# Residue replacements in a minibinder against a bacterial SAM-dependent methyltransferase

The target was a bacterial SAM-dependent methyltransferase.

Target sequence: MPESDRQKWNRKYDASTGPASNPSRLVTELARYLPQTGCALDVAGGAGRHAIWLAQRGLQVTLVDVAMAGLQIARQRATAAGVTLTMRELDLEQAAFPVGPWDLILSSHYLQRSLFDGYPQQLAPGGILICLQPTLENLQRHPNPSARFLLEQDELPRLVGSLEIVHYRQGWLEEGRHEAVIVARRPA

Starting binder sequence: DAEELLEVAKELKEEYGMSNEEVAVDFLKQIVYGDGDLEFLAVVGKLINEDTYDLLENFSDEDFEELYDYLENAVEQDDEKLYEDILERFFRR

Predicted complex (target, then binder):
Amino acid sequence: MPESDRQKWNRKYDASTGPASNPSRLVTELARYLPQTGCALDVAGGAGRHAIWLAQRGLQVTLVDVAMAGLQIARQRATAAGVTLTMRELDLEQAAFPVGPWDLILSSHYLQRSLFDGYPQQLAPGGILICLQPTLENLQRHPNPSARFLLEQDELPRLVGSLEIVHYRQGWLEEGRHEAVIVARRPA
Amino acid sequence: DAEELLEVAKELKEEYGMSNEEVAVDFLKQIVYGDGDLEFLAVVGKLINEDTYDLLENFSDEDFEELYDYLENAVEQDDEKLYEDILERFFRR
Repeated sequence: MPESDRQKWNRKYDASTGPASNPSRLVTELARYLPQTGCALDVAGGAGRHAIWLAQRGLQVTLVDVAMAGLQIARQRATAAGVTLTMRELDLEQAAFPVGPWDLILSSHYLQRSLFDGYPQQLAPGGILICLQPTLENLQRHPNPSARFLLEQDELPRLVGSLEIVHYRQGWLEEGRHEAVIVARRPA
Repeated sequence: DAEELLEVAKELKEEYGMSNEEVAVDFLKQIVYGDGDLEFLAVVGKLINEDTYDLLENFSDEDFEELYDYLENAVEQDDEKLYEDILERFFRR
């Protein structure tokens, strides 16, 4: 029996709870790689699901995003969680990248390939880059995001360039998305 | 949730002097990269057309696919005109 457009809409809407407030499992599974203290940058972090979690772990977090709506949600949630974030409205395609040194740069579900050339200079010595992004394989099951926002096969290791790769995996997640995850370090 | 998002929209208008259209564009930008989805679209509809839920209940799967194609193009081009076209095409009926 084909599902009606109204039934599809109601299911999609009933499942929606707004932007996620908890960090993704992909990020929390990487907790052992995080610095215990220091400055962290959450690149295009939206409503701050990861920024707030990092701040709760003791990091000094700067959250960057192009849209004020996400940053305002993050401000309200940070206040409720008892943490402080530095927030900046920036279009990273136009503005200068936030000047380091950063002990952690986290880029979750934001792909701007040109930023990777600058990460080595912006990380502190021993600093960590964590990137997560869906790959082209994701199109086998999901129409969005389109290919121009997706990584090619094994592209993350090439993008991190001179950084030391500490952890890398790529594959189908239990949730049904195909993603690549990398942890890379600037040598001390 | 929708109450949180409506409060954010109100704060953007009151504290930053943003128009309904400017707030709606900010919400649209979150959909492509964020975990924002139907609640964000509902707020956009309320800002632009007053009756958010009836508007989106009439979207077919093809309407949603077309909307997301427009959103991804607007994000890639970083062009305010493209966001205005989205508001006109999908939210001002």

All structures and effects below were predicted by computer, and none was confirmed by experiment.

## Glu4 to Arg

Binder Glu4, in helix 1, formed a salt bridge with target Arg77. Its replacement by Arg was predicted to diminish binding, and the mutant could not be placed reliably. The charge reversal probably turned attraction to Arg77 into repulsion.

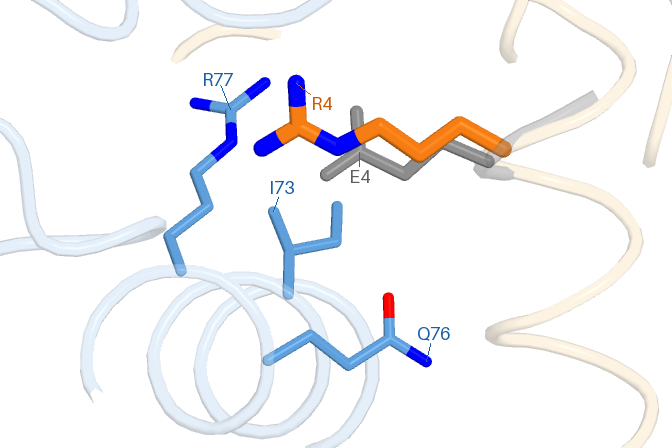
Glu4 to Arg, laid onto the earlier pose near target Ile73, Gln76 and Arg77, with the old side chain gray, the new one orange and target residues blue. Throughout, dashed lines are the polar contacts of just the one model drawn; the text follows the consensus of the predictions, so the two can differ.

## Leu12 to Ile

Leu12, also in binder helix 1, packed against target Met68 and Ala69. With Ile there, computed binding went down, and no dependable complex emerged. Ile branches closer to the backbone and may have fitted this surface less well.

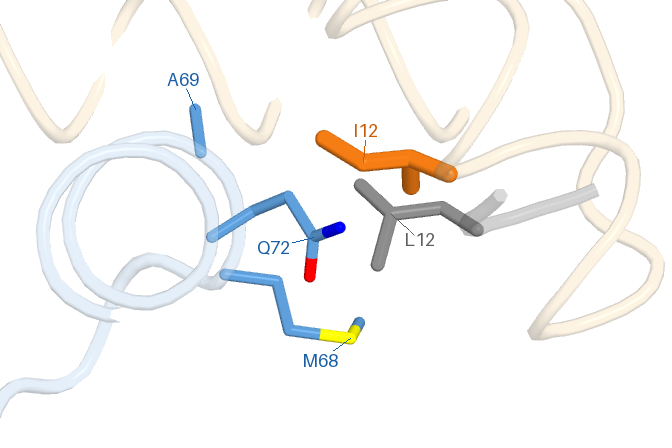
Leu12 to Ile, with target Met68, Ala69 and Gln72.

## Leu56 to Lys

Binder Leu56, in helix 4, rested on target Trp9. Replacing it with Lys left computed binding about the same. Lys56 lay against target Tyr13 and formed a salt bridge with Asp14, perhaps offsetting the lost hydrophobic contact. The starting design remained the running best.

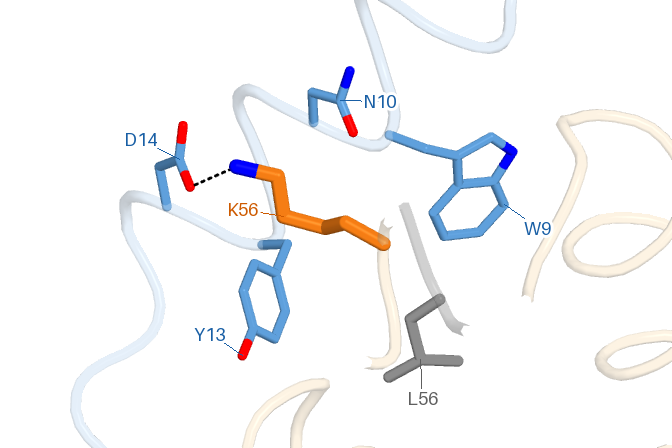
Leu56 to Lys, with target Trp9, Tyr13 and Asp14.

## Glu39 to His

Glu39, in binder helix 3, touched target Ser16 and Thr17 and hydrogen-bonded to the Gly18 backbone. His was predicted to boost binding greatly, and this mutant became the running best. His39 packed against target Tyr13 and Ser16 and bonded to the Tyr13 backbone. Binder Asp26 and Asp37 gained hydrogen bonds to the target backbone, so the benefit may have come from a wider adjustment.

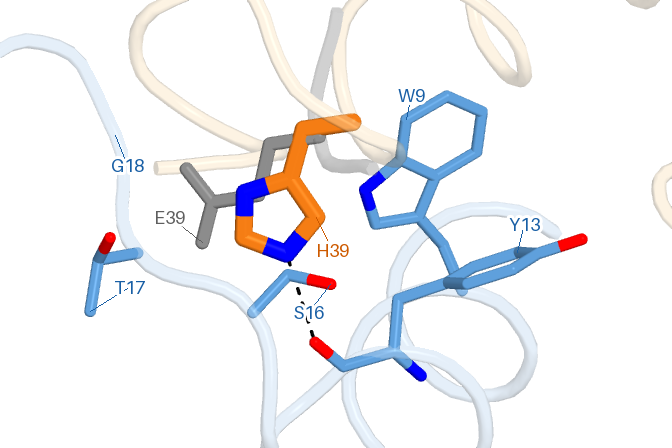
Glu39 to His, with target Tyr13, Ser16, Thr17 and Gly18.

## Glu76 to Ala

Binder Glu76, in helix 5, lay against target Arg148 and formed a salt bridge with it. Computed binding fell when it was replaced by Ala. Ala76 still touched Arg148, which suggested that the missing charge pair caused the decline.

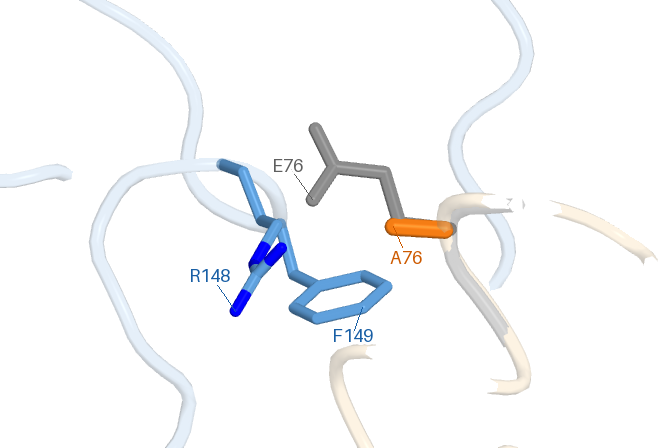
Glu76 to Ala, with target Arg148 and Phe149.

## Glu57 to Tyr

Glu57, in binder helix 4, had no stable target contact in the running best. Tyr at this position was predicted to diminish binding sharply, and the mutant's placement was uncertain. The contacts did not explain the loss.

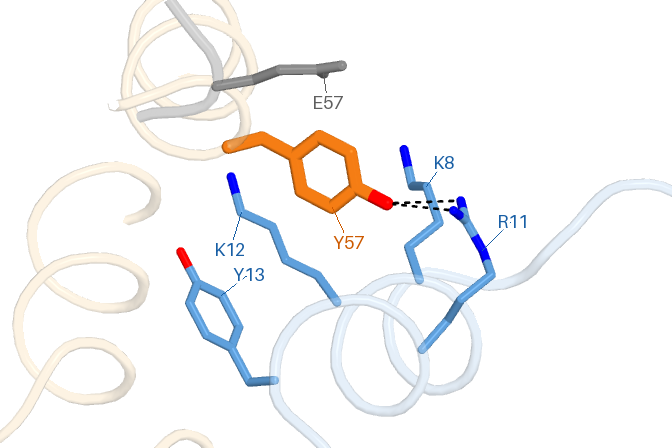
Glu57 to Tyr, with target Lys8, Arg11, Lys12 and Tyr13.

## Leu38 to Tyr

Binder Leu38, in helix 3, packed against target Tyr13. Computed binding went up with Tyr, which was carried forward alongside His39. The new ring only grazed target Arg6 and Trp9, but binder Leu41 now met Trp9 and binder Tyr68 met Tyr13. The benefit was therefore probably indirect.

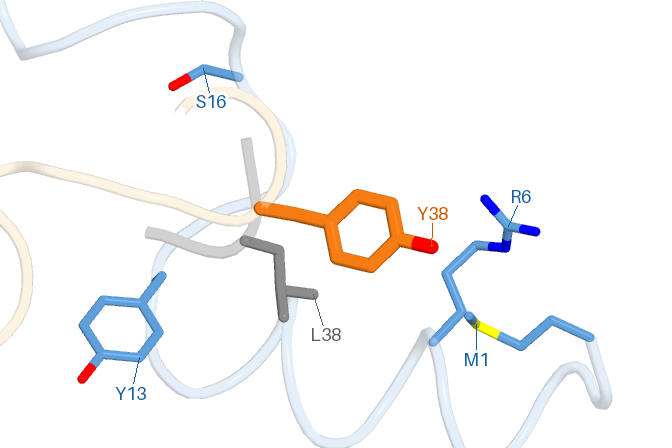
Leu38 to Tyr, with target Arg6, Tyr13 and Ser16.

## Tyr16 to Phe, Asp35 to Arg, Leu41 to Tyr and Glu57 to Arg

Binder Tyr16, Asp35 and Leu41 touched target Met68, Pro19 and Trp9, respectively, while Glu57 had no regular partner. Together, the replacements were predicted to diminish binding severely. No reliable complex was obtained, and the loss could not be assigned to any one of them.

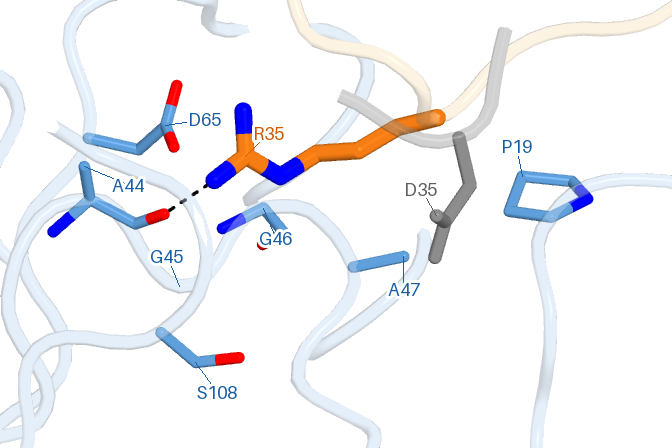
Asp35 to Arg, with target Pro19, Gly46, Ala47 and Asp65.

## Leu12 to Phe, Asp26 to Val, Tyr33 to Phe and Val75 to Leu

Binder Leu12 and Asp26 contacted the target around Met68, with Asp26 bonding to its backbone. Binder Tyr33 and Val75 touched target Phe149, and Tyr33 also bonded to the Leu111 backbone. Computed binding dropped steeply, leaving the orientation unresolved. Val26 and Phe33 lacked hydrogen-bonding side chains, and the other replacements added bulk; either change could have contributed.

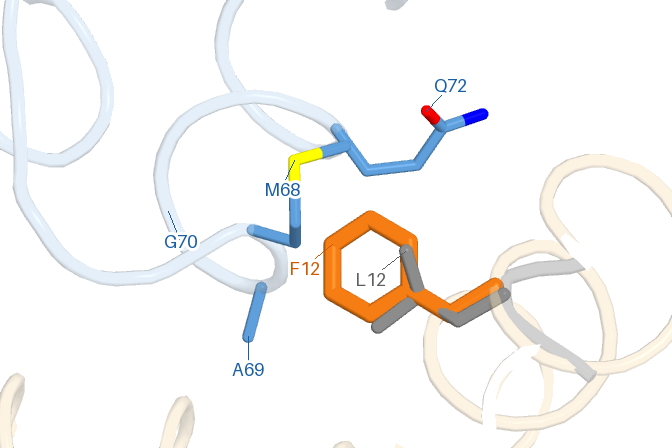
Leu12 to Phe, laid onto the earlier pose near target Met68, Ala69 and Gln72.

## Tyr16 to Ser, Asp61 to Tyr, Phe64 to His and Asp69 to Glu

Binder Tyr16 packed against target Met68, and Phe64 against target Trp9. Binder Asp61 and Asp69 only brushed target Lys8 and Arg148, respectively. A large fall in binding was predicted, with no trustworthy placement. Trading hydrophobic rings for more polar side chains was a plausible but unisolated cause.

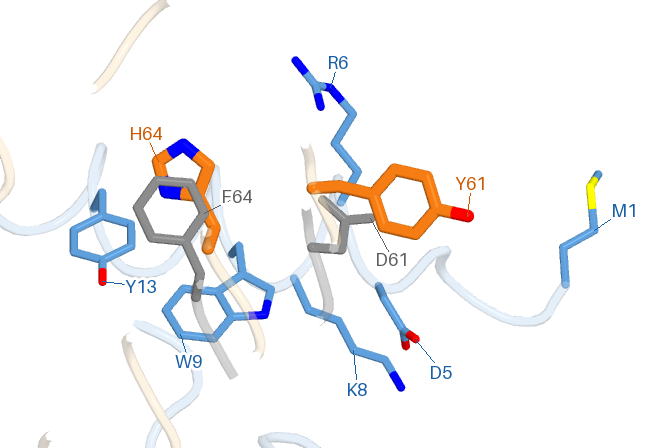
Phe64 to His and Asp61 to Tyr, with target Asp5, Lys8 and Trp9.

## Leu5 to Ile, Phe40 to Leu, Leu41 to Val and Phe59 to His

Binder Leu5, Phe40 and Leu41 rested on target Ile73, Pro19 and Trp9, respectively, and Phe59 grazed target Asp5. Computed binding went far down in this mutant. Val41 still reached Trp9, but Ile5 scarcely met Ile73, and Leu40 and His59 had no lasting contacts. Poorer hydrophobic packing at several sites may have added up.

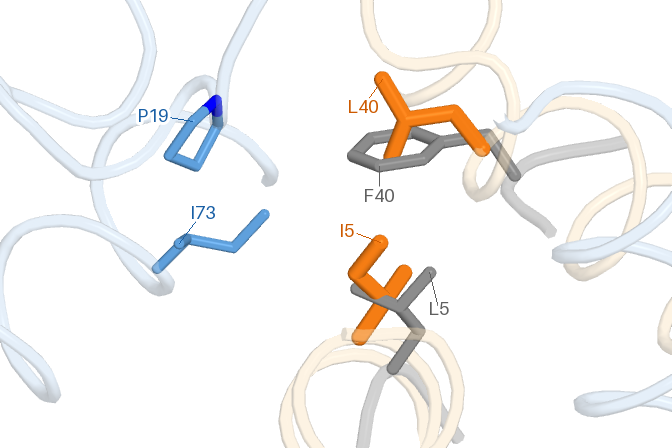
Phe40 to Leu and Leu5 to Ile, with target Pro19 and Ile73.

## Tyr16 to Phe

Tyr16, in binder helix 1, lay against target Met68. Replacement by Phe alone left predicted binding essentially unchanged, and the running best was retained. Phe16 kept the Met68 contact, suggesting that the hydroxyl was dispensable.

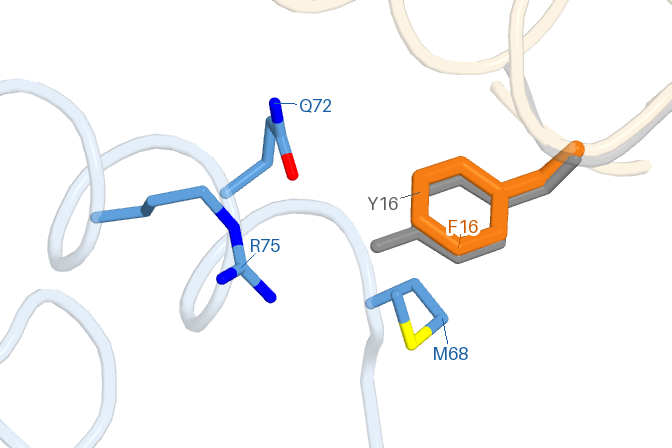
Tyr16 to Phe, with target Met68, Gln72 and Arg75.

## Asp26 to Ser

Binder Asp26, in helix 2, packed against target Ala67 and Met68 and hydrogen-bonded to the backbone of Met68 and Ala69, close to the like-charged target Glu89. Ser was predicted to diminish binding. It preserved the hydrogen bonds but not the packing, and binder Gln30 lost its bond to target Asp65. In this background, those losses may have outweighed any relief from repulsion.

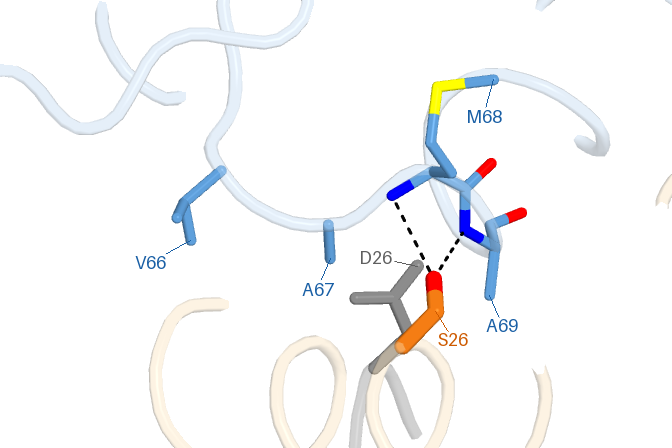
Asp26 to Ser, with target Ala67, Met68 and Ala69.

## Ala2 to Leu, Tyr16 to Phe, Asp26 to Ser and His39 to Glu

Binder Ala2 had no persistent contact, Tyr16 and Asp26 both met target Met68, and His39 now touched target Thr17. Computed binding went up, and all four replacements entered the running best.

Leu2 made no stable contact, Phe16 stayed on Met68, and Ser26 kept the bonds to the target backbone. The restored Glu39 formed a salt bridge with target Arg6. No single replacement could be credited, but Ser26, unfavorable alone, was evidently compatible with this combination.

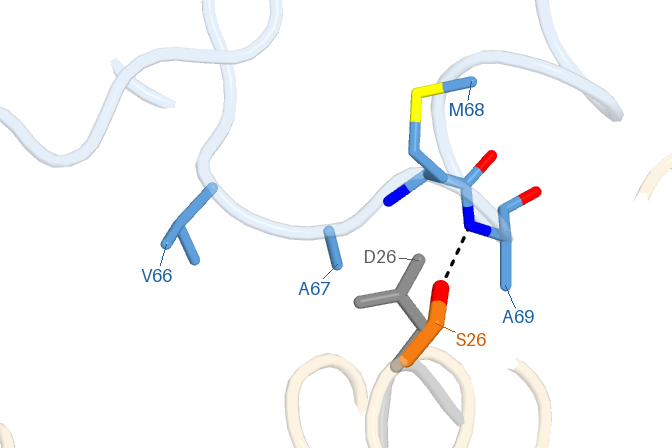
Asp26 to Ser, with target Val66, Ala67, Met68 and Ala69.

## Ser26 to Gln, Gln30 to Glu, Tyr38 to Leu and Glu57 to Ser

Binder Ser26 bonded to the backbone of target Met68 and Ala69, and Gln30 to target Asp65. Binder Tyr38 contacted target Asp5, Arg6, Trp9 and Asn10, while Glu57 grazed Asp5. The mutant was predicted to diminish binding greatly, and the binder shifted on the target. Gln26 kept the backbone bonds, and Leu38 and Ser57 both reached Trp9. Glu30, however, put a negative charge beside Asp65, a possible source of the loss.

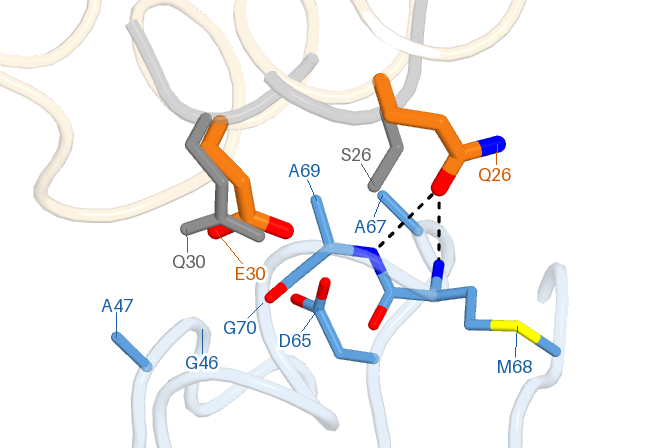
Gln30 to Glu and Ser26 to Gln, with target Asp65, Ala67, Met68 and Ala69.

## Glu7 to His, Phe40 to Leu, Leu67 to Asn and Glu72 to Asp

Binder Glu7 had no regular partner, Phe40 touched target Pro19, and Leu67 touched target Trp9. Binder Glu72 hydrogen-bonded to target Ser146 and lay against Phe149. Computed binding fell sharply, and the binding position moved. His7 brushed target Gln76, and Asp72 formed a salt bridge with target Arg148. Leu40 and Asn67 lost their contacts, which may have mattered more than those gains.

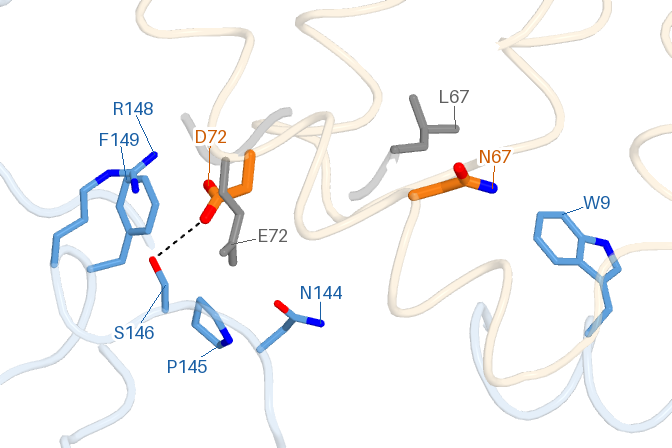
Glu72 to Asp and Leu67 to Asn, with target Trp9, Ser146, Arg148 and Phe149.

## Tyr38 to Leu

Binder Tyr38 packed against target Asp5, Arg6 and Trp9 and bonded through its backbone to Asn10. Restoring Leu alone was predicted to boost binding, giving a new running best. Leu38 only skimmed target Tyr13, but binder Leu5 and Phe40 gained contact with target Ile73, and binder Tyr33 regained its bond to the Leu111 backbone. Since Tyr had been favored beside His39, the preference at position 38 apparently depended on the rest of the binder.

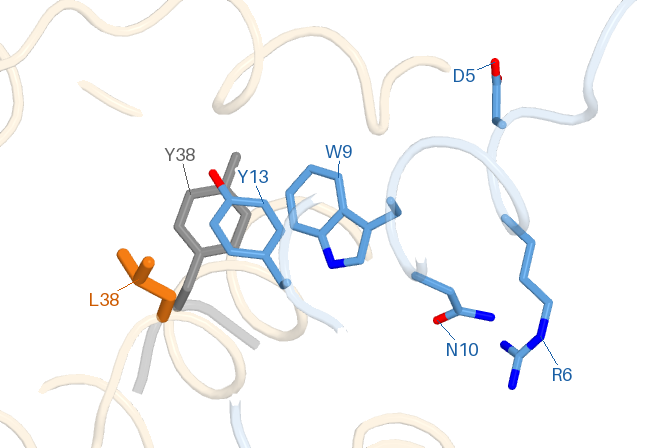
Tyr38 to Leu, with target Asp5, Arg6, Trp9 and Tyr13.

## Ser26 to Ala

Binder Ser26 hydrogen-bonded to the backbone of target Met68 and Ala69. With Ala, computed binding went down steeply. Ala26 lost these bonds and made only faint contact, while binder Met18 lost its packing against Met68. The hydroxyl probably anchored helix 2 at this edge of the target.

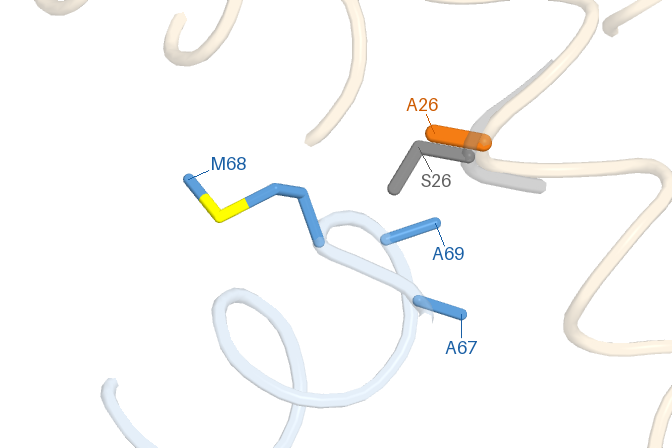
Ser26 to Ala, with target Ala67, Met68 and Ala69.

## The best design and the target's preferences

The best design was the mutant with Leu38 restored, and it was predicted to bind far better than the start. Because positions 38 and 39 had reverted, it differed only by Ala2 to Leu, Tyr16 to Phe and Asp26 to Ser.

Final binder sequence: DLEELLEVAKELKEEFGMSNEEVAVSFLKQIVYGDGDLEFLAVVGKLINEDTYDLLENFSDEDFEELYDYLENAVEQDDEKLYEDILERFFRR

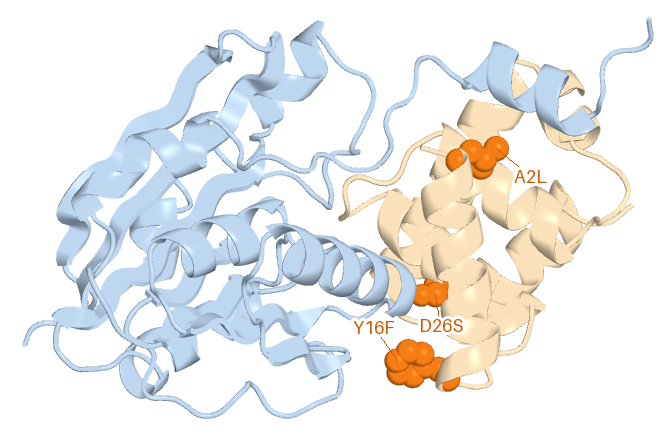
The final complex, with the target pale blue, the binder pale orange and side chains that differ from the start as orange spheres.

The predictions favored a small hydrogen-bonding side chain at binder position 26, facing the backbone of target Met68 and Ala69; Ser served in the final combination. Around it, they favored Leu at binder position 12 and an aromatic ring at 16 against Met68. Acidic residues were preferred at binder positions 4 and 76, opposite target Arg77 and Arg148. Choices at positions 38 and 39 depended on context.

The modelled interface also rested on binder Leu5 and Phe40 against target Ile73, Phe40 against Pro19, Gln30 bonding to Asp65, and Tyr33, Glu72 and Val75 around Phe149. These binder residues were replaced only in groups, so the case for keeping each was less certain.

The predictions argued against reversing the charge at binder position 4, removing it at 76, and placing Ile at 12, Ala at 26 or Tyr at 57. More tentatively, they disfavored an acid beside target Asp65 and the loss of several hydrophobic contacts at once.